Scientist: The target is the cyanophage outer membrane protein-like beta-barrel domain-containing protein.

Target sequence: MLRTIYAAAAFAIIGAPASFAGPYINAETNANWADKKYTNATTDVHVGYAGTNDTGKLSYYVQGGPAFVAVKDADTETRISGKAGASVALSEATDVYGEVSFLTGEEKEDFATGGKLGIKYNF

Starting binder: QFLFELQIVEDIIDANGDDAERVTVILFLGDEVLRVTYDKDDLDAEDVRRALANFVGDRGTVEVEFDDGGNLFVRVTFTLPQ

Backbone model:
Amino acid sequence: MLRTIYAAAAFAIIGAPASFAGPYINAETNANWADKKYTNATTDVHVGYAGTNDTGKLSYYVQGGPAFVAVKDADTETRISGKAGASVALSEATDVYGEVSFLTGEEKEDFATGGKLGIKYNF
Amino acid sequence: QFLFELQIVEDIIDANGDDAERVTVILFLGDEVLRVTYDKDDLDAEDVRRALANFVGDRGTVEVEFDDGGNLFVRVTFTLPQ
Repeated sequence: MLRTIYAAAAFAIIGAPASFAGPYINAETNANWADKKYTNATTDVHVGYAGTNDTGKLSYYVQGGPAFVAVKDADTETRISGKAGASVALSEATDVYGEVSFLTGEEKEDFATGGKLGIKYNF
Repeated sequence: QFLFELQIVEDIIDANGDDAERVTVILFLGDEVLRVTYDKDDLDAEDVRRALANFVGDRGTVEVEFDDGGNLFVRVTFTLPQ
């Protein structure tokens, strides 16, 4: 029996740069191997929107759509996922950002949530 | 009908886990538009990013990260006209 553990990412890259104000399509795959063998992948295909406030110091995005959860040797499951995030420029060189996310489970009442918070130093 | 899909396909050589595996990255925009294959031990995130970026061009962005611990992250973003 293959037991799949989704690897914890140390840092996530905040979504599209601010240059993508407006609607967008995003496809994203996270694939994992254990012991040199492929174990699982999740592919998210999202429609999203990104924008900024009037000063440009606040950037934000929201996106959602299907997520295809594939575990090796099992049927691919289709779920719903989404995320929203924001970044605030504290100075010319420093941004603070955050993201919240969700992924539905097999039951309507089951879903996972996640969050990220970070500081980006620009050069 | 707009169909957008990114697939990762792995060919496994049945050699008790000691042989290199191959990873194929496939992009569909309705039809298959990109297919590249790498030996997993030689997989380099920049090579994957460059192949996808050469195809995507100025229509969007591509981000790829590969952790030696066994994680591959691929993100393709297409901006839409406004």

All structures and outcomes here are computed, not measured.

The first design gives the binder valine in place of Phe2, aspartate in place of Glu10 and asparagine in place of Phe78. Phe2 has no steady contact, Glu10 touches target Trp33 and Tyr38, and Phe78 shares a backbone hydrogen bond with target Ile25. Is this a stronger predicted partner than our reference, the starting binder?

Colleague: No, a far weaker one, with no reliable bound structure. Shortening Glu10 may cost contacts, but the three mutations cannot be separated.

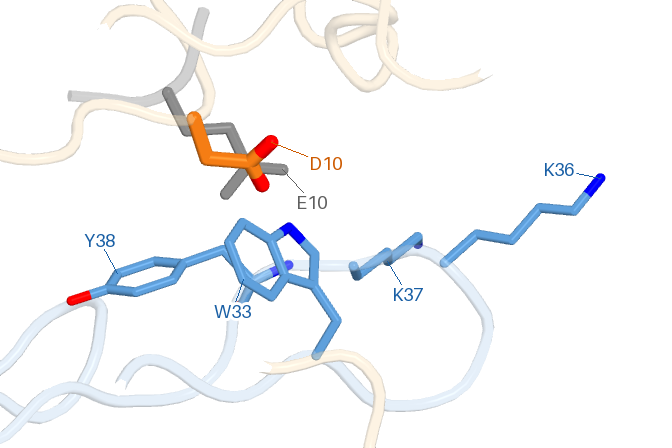
Aspartate (orange) in place of Glu10 (gray), overlaid on the reference pose, with target Trp33 and Tyr38 (blue). These views use one predicted model apiece and draw its polar contacts as dashes; only those that persist from model to model count as bonds in the text.

Scientist: Next come leucine in place of Ile12, valine in place of Asn71 and arginine in place of Leu80. Ile12 lacks steady contacts, Asn71 hydrogen-bonds to target Asn32, and Leu80 rests against target Pro23, Tyr24 and Ile25. Will the modelled binder engage more strongly?

Colleague: No, much less strongly, and its placement is uncertain. Charged arginine may suit that largely hydrophobic patch poorly.

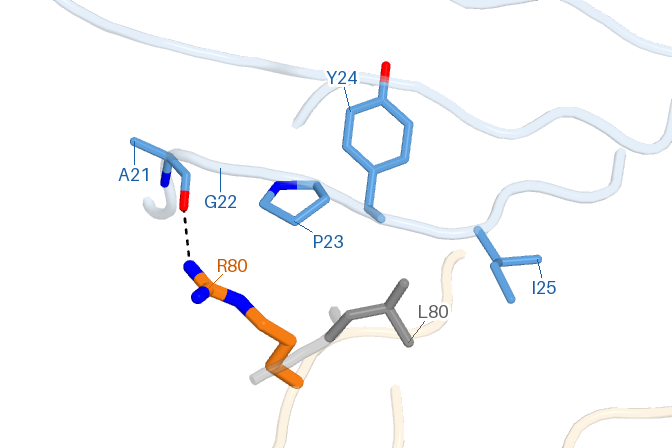
Arginine in place of Leu80, with target Pro23, Tyr24 and Ile25.

Scientist: Is isoleucine in place of Val74, whose backbone pairs with target Thr29, a predicted improvement?

Colleague: Yes, an improvement, and it becomes the reference. The backbone bond stays, binder Glu21 gains a hydrogen bond to target Trp33, and binder Asn71 settles against target Asn32. The extra carbon may adjust how the strands sit together, though local contacts do not explain the gain.

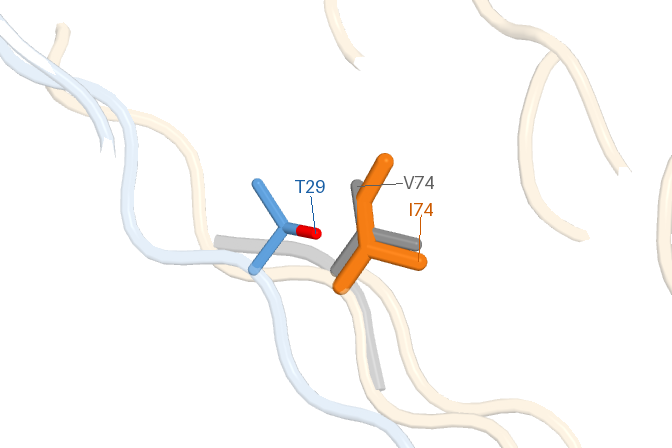
Isoleucine in place of Val74, with target Thr29.

Scientist: In the binder's first strand, Leu6 grazes target Thr29 and Thr43, and Ile8 lies against that same Thr29. Is serine in place of both deleterious to predicted binding?

Colleague: Yes, severely, and no dependable complex emerges. Two small polar side chains probably remove hydrophobic packing, at the interface or within the binder.

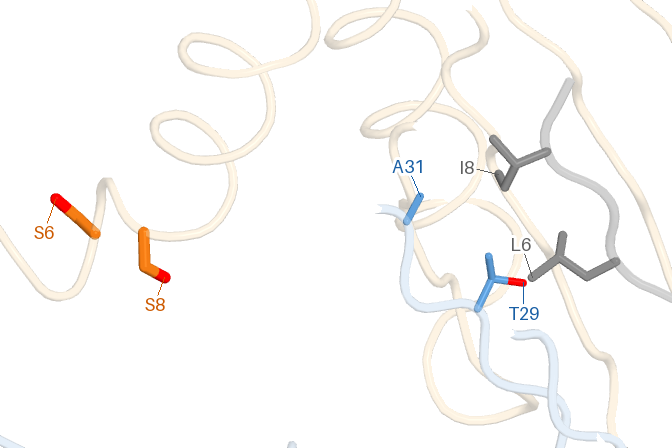
Serines in place of Leu6 and Ile8, overlaid on the reference pose, with target Thr29 and Ala31.

Scientist: Consider tyrosine in place of Glu21, isoleucine in place of Gly70 and serine in place of Thr77. Glu21 hydrogen-bonds to target Trp33 and Tyr38, Gly70 brushes that tryptophan, and Thr77 contacts target Tyr24 and Asn26. Does the target get a stronger partner?

Colleague: No, a far weaker one is predicted, with no settled position. Lost hydrogen bonds or crowding at the glycine could be responsible.

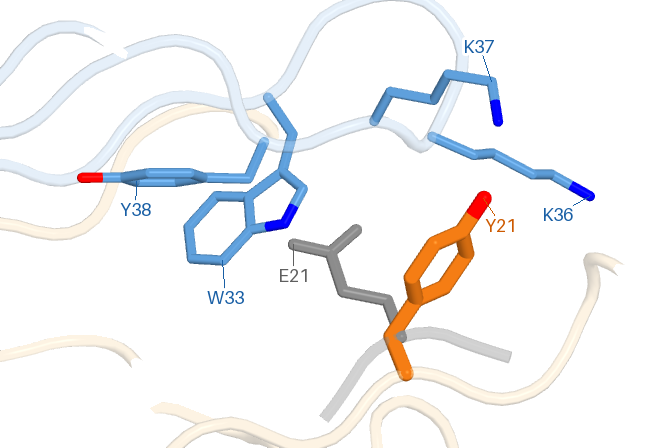
Tyrosine in place of Glu21, overlaid on the reference pose, with target Trp33 and Tyr38.

Scientist: Binder Phe73 touches target Phe11, Ile14, Glu28 and Asn30. Will tyrosine in its place let the binder engage more strongly?

Colleague: No, about as strongly in the prediction, so the reference stays. The ring meets target Ala12, Glu28 and Asn30, and the tyrosine hydrogen-bonds to that glutamate. This bond may only repay the cost of taking a hydroxyl out of water.

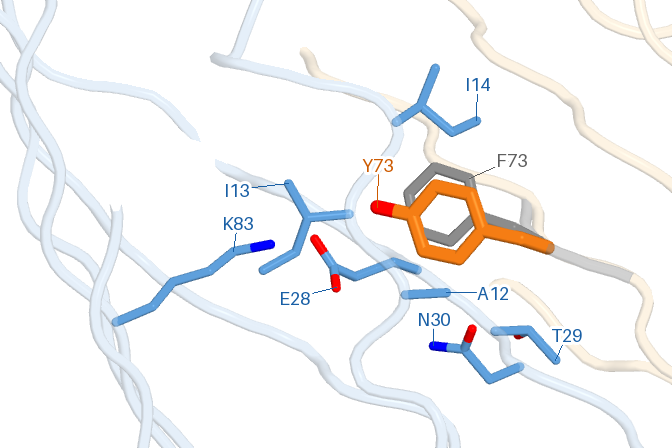
Tyrosine in place of Phe73, with target Ala12, Glu28 and Asn30.

Scientist: Now take methionine in place of Glu65, isoleucine in place of Phe73 and tryptophan in place of Arg75. Glu65 and Phe73 both touch target Ile14, while Arg75 forms a salt bridge with target Glu28. Is an improvement predicted?

Colleague: No, a large step backward, without a trustworthy arrangement. Losing both the phenyl ring and the positive charge beside target Glu28 is a plausible cause.

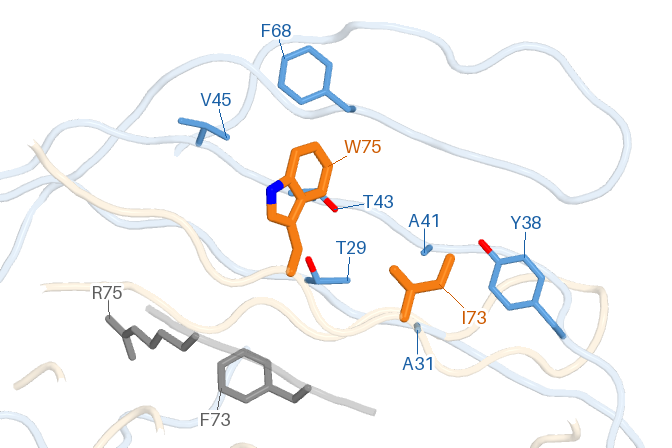
Tryptophan in place of Arg75 and isoleucine in place of Phe73, overlaid on the reference pose, with target Thr29, Ala31 and Tyr38.

Scientist: What about glutamine in place of Glu21, which bonds to target Trp33 and Tyr38, with valine in place of Arg75, the partner of target Glu28? Is that deleterious?

Colleague: Yes, predicted binding falls sharply, and the contacts cannot be assigned. Valine cannot form the salt bridge, and glutamine may accept hydrogen bonds less well than glutamate.

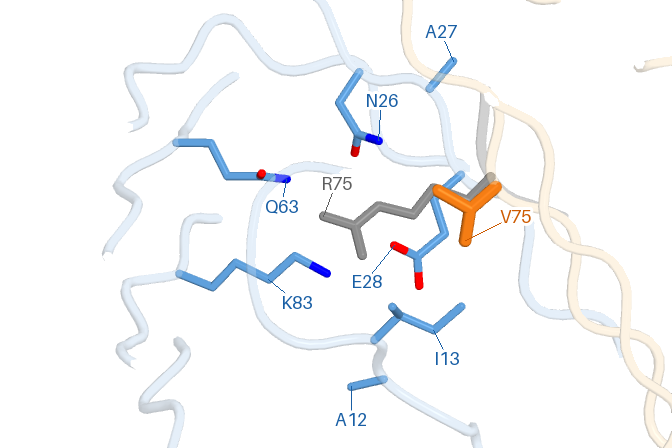
Valine in place of Arg75, with target Asn26, Glu28 and Lys83.

Scientist: Another design has aspartate in place of Glu10, tyrosine in place of Phe73 and arginine in place of Phe78. The old residues' target contacts include Tyr38, Glu28 and Ile25, respectively. Is it a stronger predicted partner?

Colleague: No, a much weaker one, with no clear docking position. The tyrosine is neutral alone, so suspicion falls on the shorter acid or the new charge at position 78.

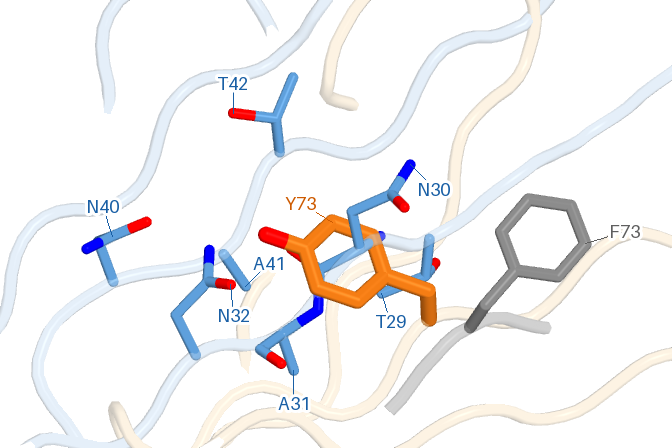
Tyrosine in place of Phe73, overlaid on the reference pose, with target Thr29, Asn30 and Ala31.

Scientist: Take tyrosine in place of Arg75, which pairs with target Glu28, and asparagine in place of Leu80, which covers target Pro23 through Ile25. Will the modelled binder engage more strongly?

Colleague: No, far less strongly, and the complex is unresolved. It probably gives up a salt bridge and a hydrophobic anchor together.

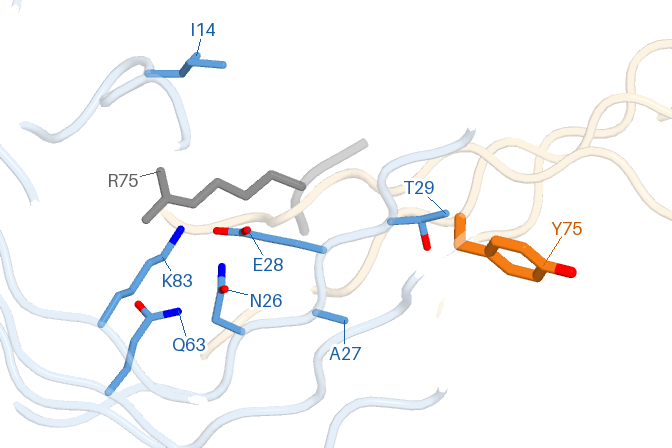
Tyrosine in place of Arg75, overlaid on the reference pose, with target Glu28 and Lys83.

Scientist: Suppose tyrosine in place of Phe73, beside target Glu28 and Asn30, comes with valine in place of Ile74, opposite target Thr29. Is that a predicted improvement?

Colleague: No, a step backward. Valine keeps the backbone bond and tyrosine hydrogen-bonds to target Glu28, but binder Arg75 loses its salt bridge. Since tyrosine alone is neutral, the return to valine is the likelier cause.

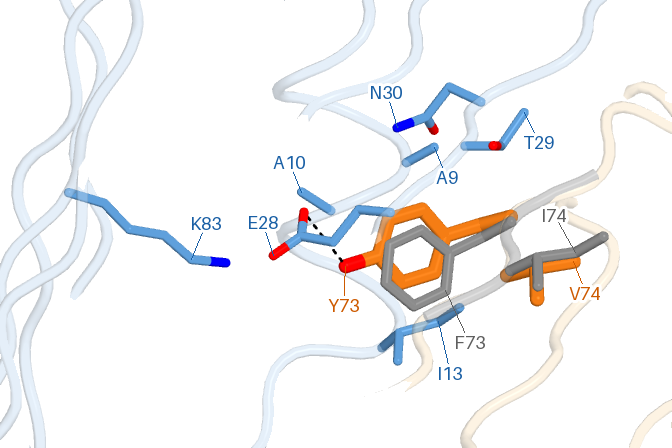
Tyrosine in place of Phe73 and valine in place of Ile74, with target Glu28, Thr29 and Asn30.

Scientist: Next are threonine in place of Phe4, isoleucine in place of Gly70 and glutamine in place of Arg75. Phe4 touches target Ala27, Gly70 skims target Trp33, and Arg75 bridges to target Glu28. Are these mutations deleterious to predicted binding?

Colleague: Yes, heavily, leaving no credible placement. The lost ring, the restricted backbone at position 70 or the missing charge could each contribute.

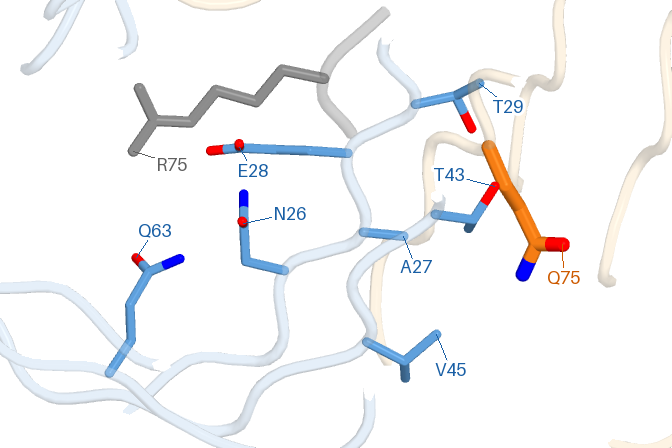
Glutamine in place of Arg75, overlaid on the reference pose, with target Asn26 and Glu28.

Scientist: Try isoleucine in place of Leu6, arginine in place of Glu10 and serine in place of Asp19. Leu6 grazes target Thr29 and Thr43, Glu10 leans on target Tyr38, and Asp19 forms a salt bridge with target Lys37. Is a stronger partner expected?

Colleague: No, a far weaker one, of uncertain geometry. Removing two acids and adding a positive charge may be unfavorable near that lysine.

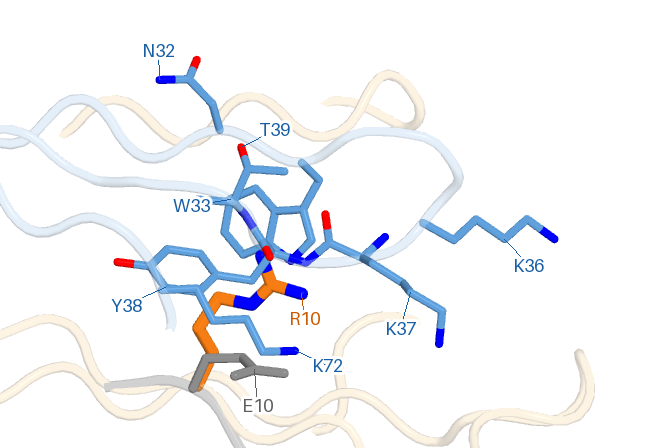
Arginine in place of Glu10, overlaid on the reference pose, with target Trp33, Lys37 and Tyr38.

Scientist: Now consider tyrosine in place of Glu63, asparagine in place of Leu72 and isoleucine in place of Leu80. Glu63 brushes target Ile14, Leu72 pairs with target Ala31 and touches its Trp33, and Leu80 covers target Pro23 through Ile25. Will predicted engagement be stronger?

Colleague: No, much weaker, with no reliable pose. Polar asparagine may be a poor substitute against the tryptophan, though its effect is not isolated.

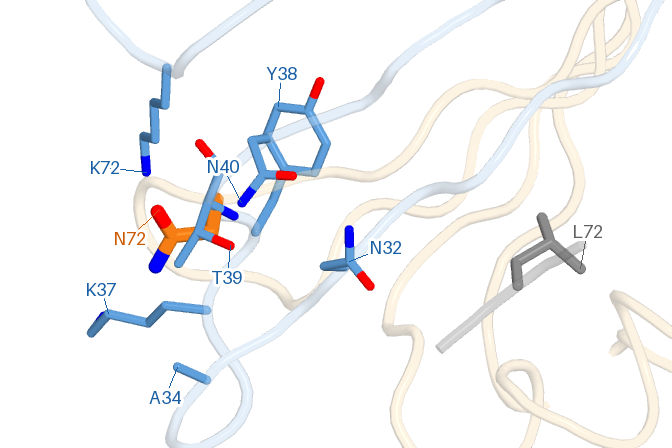
Asparagine in place of Leu72, overlaid on the reference pose, with target Asn32, Lys37 and Tyr38.

Scientist: Is glycine in place of Glu10, which lies against target Tyr38, a predicted improvement?

Colleague: No, a step backward. Glycine makes no steady contact, and binder Asn71 and Gln82 lose their packing against target Asn32 and Gly22, respectively. Besides removing a side chain, glycine may loosen the strand.

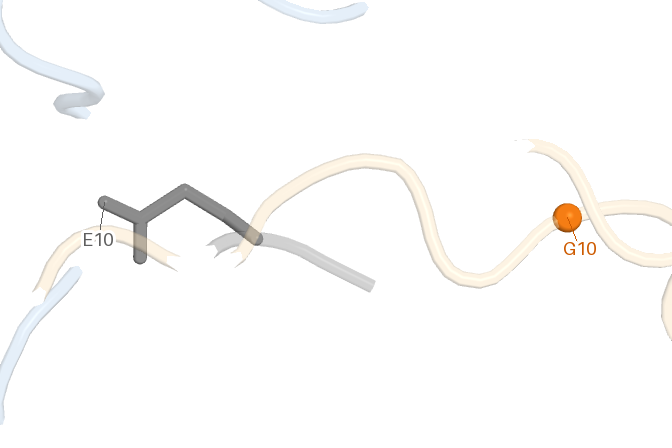
Glycine in place of Glu10, with the reference overlaid on the new pose and no target residue near enough to draw.

Scientist: Binder Phe78 pairs with the backbone of target Ile25, and binder Thr79 touches target Phe20. Is isoleucine in place of Phe78, with proline in place of Thr79, deleterious?

Colleague: No, it is predicted to be highly advantageous, and this becomes the reference. Ile78 keeps the backbone bond and also nestles against target Ile25, while Pro79 lightly touches target Pro23 and Tyr24. Binder Ile74 gains packing with target Thr29, and binder Asn71 trades packing for hydrogen bonds to target Ala31 and Asn32, although binder Phe73 leaves target Asn30. Isoleucine favors strands and proline may stiffen this strand's end, but neither can be credited alone.

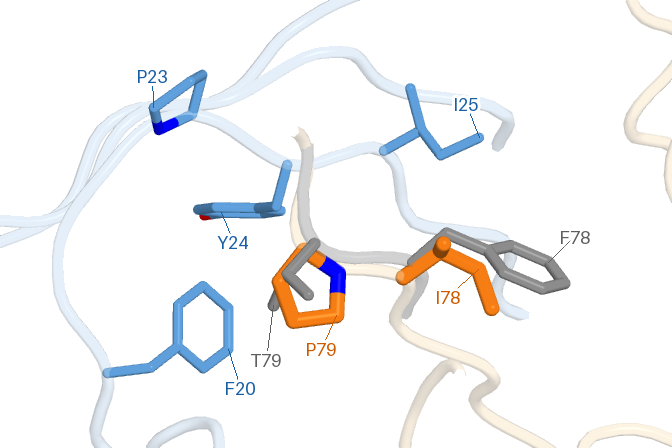
Isoleucine in place of Phe78 and proline in place of Thr79, with target Phe20, Pro23, Tyr24 and Ile25.

Scientist: Next come methionine in place of Gln1, valine in place of Gln7 and asparagine in place of Gly69. Neither glutamine has a steady contact, and Gly69 only skims target Trp33. Is this a stronger predicted partner?

Colleague: Yes, a stronger one, and all three mutations join the reference. Met1 meets target Ile25, Val7 meets target Thr29, and Asn69 has no lasting contact. Binder Leu3 now lies along target Ile25 through Ala27. Meanwhile, binder Phe4 leaves target Ala27, and binder Val23 and Gly70 lose interactions with target Trp33. Hydrophobic replacements for the glutamines may let the first strand settle differently against the barrel.

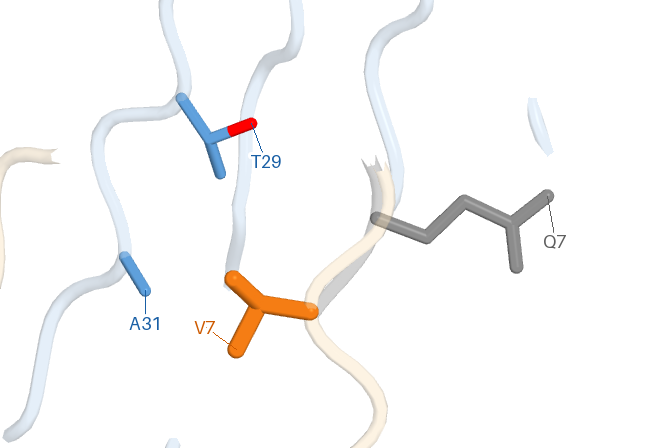
Valine in place of Gln7, with target Thr29 and Ala31 and the reference overlaid on the new pose.

Scientist: Binder Glu5 touches target Ala27 and hydrogen-bonds to target Thr29 and Thr43. Will proline in its place let the binder engage more strongly?

Colleague: No, less strongly in the prediction. Pro5 rests on target Ile25 through Ala27 without those hydrogen bonds, and binder Leu3 loses that patch, although binder Phe4 and Val7 gain contacts. Proline lacks a backbone amide hydrogen and probably shifts the strand.

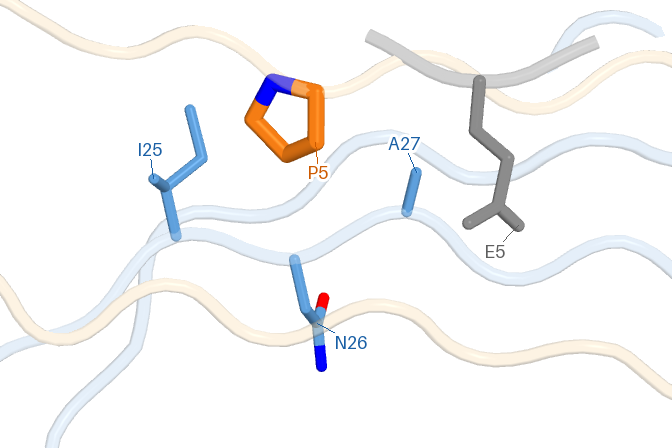
Proline in place of Glu5, with target Ile25, Asn26 and Ala27 and the reference overlaid on the new pose.

Scientist: Consider proline in place of Asp11, phenylalanine in place of Leu72 and lysine in place of Ile78. Asp11 forms a salt bridge with target Lys72, binder Leu72 touches target Trp33, and Ile78 sits against target Ile25. Is an improvement predicted?

Colleague: No, a large step backward, and the pose shifts. Pro11 has no steady contact, Lys78 keeps only the backbone bond, and binder Leu3 loses its packing. These losses probably outweigh anything Phe72 offers against target Ala31 and Trp33.

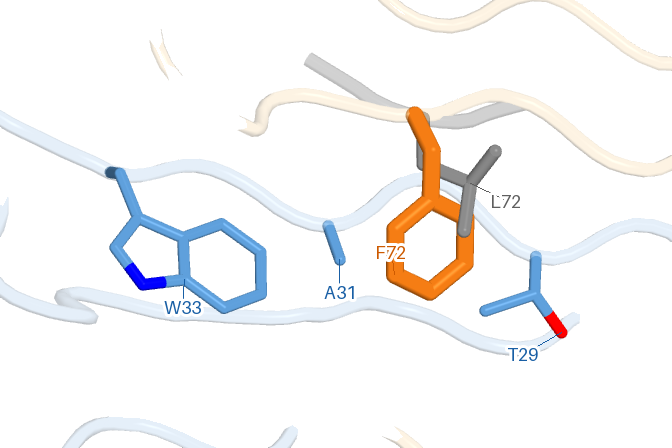
Phenylalanine in place of Leu72, with target Thr29, Ala31 and Trp33.

Scientist: Which design comes out best overall?

Colleague: The one carrying Met1, Val7, Asn69, Ile74, Ile78 and Pro79, which is predicted to bind far better than the start.

Its sequence: MFLFELVIVEDIIDANGDDAERVTVILFLGDEVLRVTYDKDDLDAEDVRRALANFVGDRGTVEVEFDDNGNLFIRVTIPLPQ

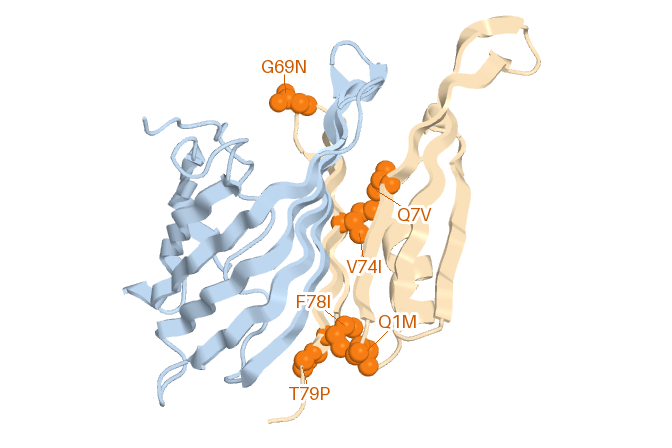
The final complex, with the target pale blue, the binder pale orange and side chains that differ from the start as orange spheres.

Scientist: What does this target want from a binder?

Colleague: The predictions favor a strand pairing backbone to backbone, with binder positions 72, 74, 76, 78 and 80 opposite target Ala31, Thr29, Ala27, Ile25 and Pro23. Branched hydrophobic side chains suit that row, with the clearest evidence for isoleucine over valine at 74. Between them, phenylalanine or tyrosine at 73 and arginine at 75 suit target Glu28.

At the binder's other end, they favor hydrophobic residues at 1, 3 and 7 and a hydrogen-bonding glutamate at 5. The best design also has acids at 11, facing target Lys72, and at 21, facing target Trp33 and Tyr38.

They disfavor proline at binder position 5 and glycine at 10, although proline is accommodated at 79, where a strand ends. With less certainty, because those mutations come in groups, they also argue against removing Arg75 or putting polar or charged side chains at 6, 8, 72, 78 or 80.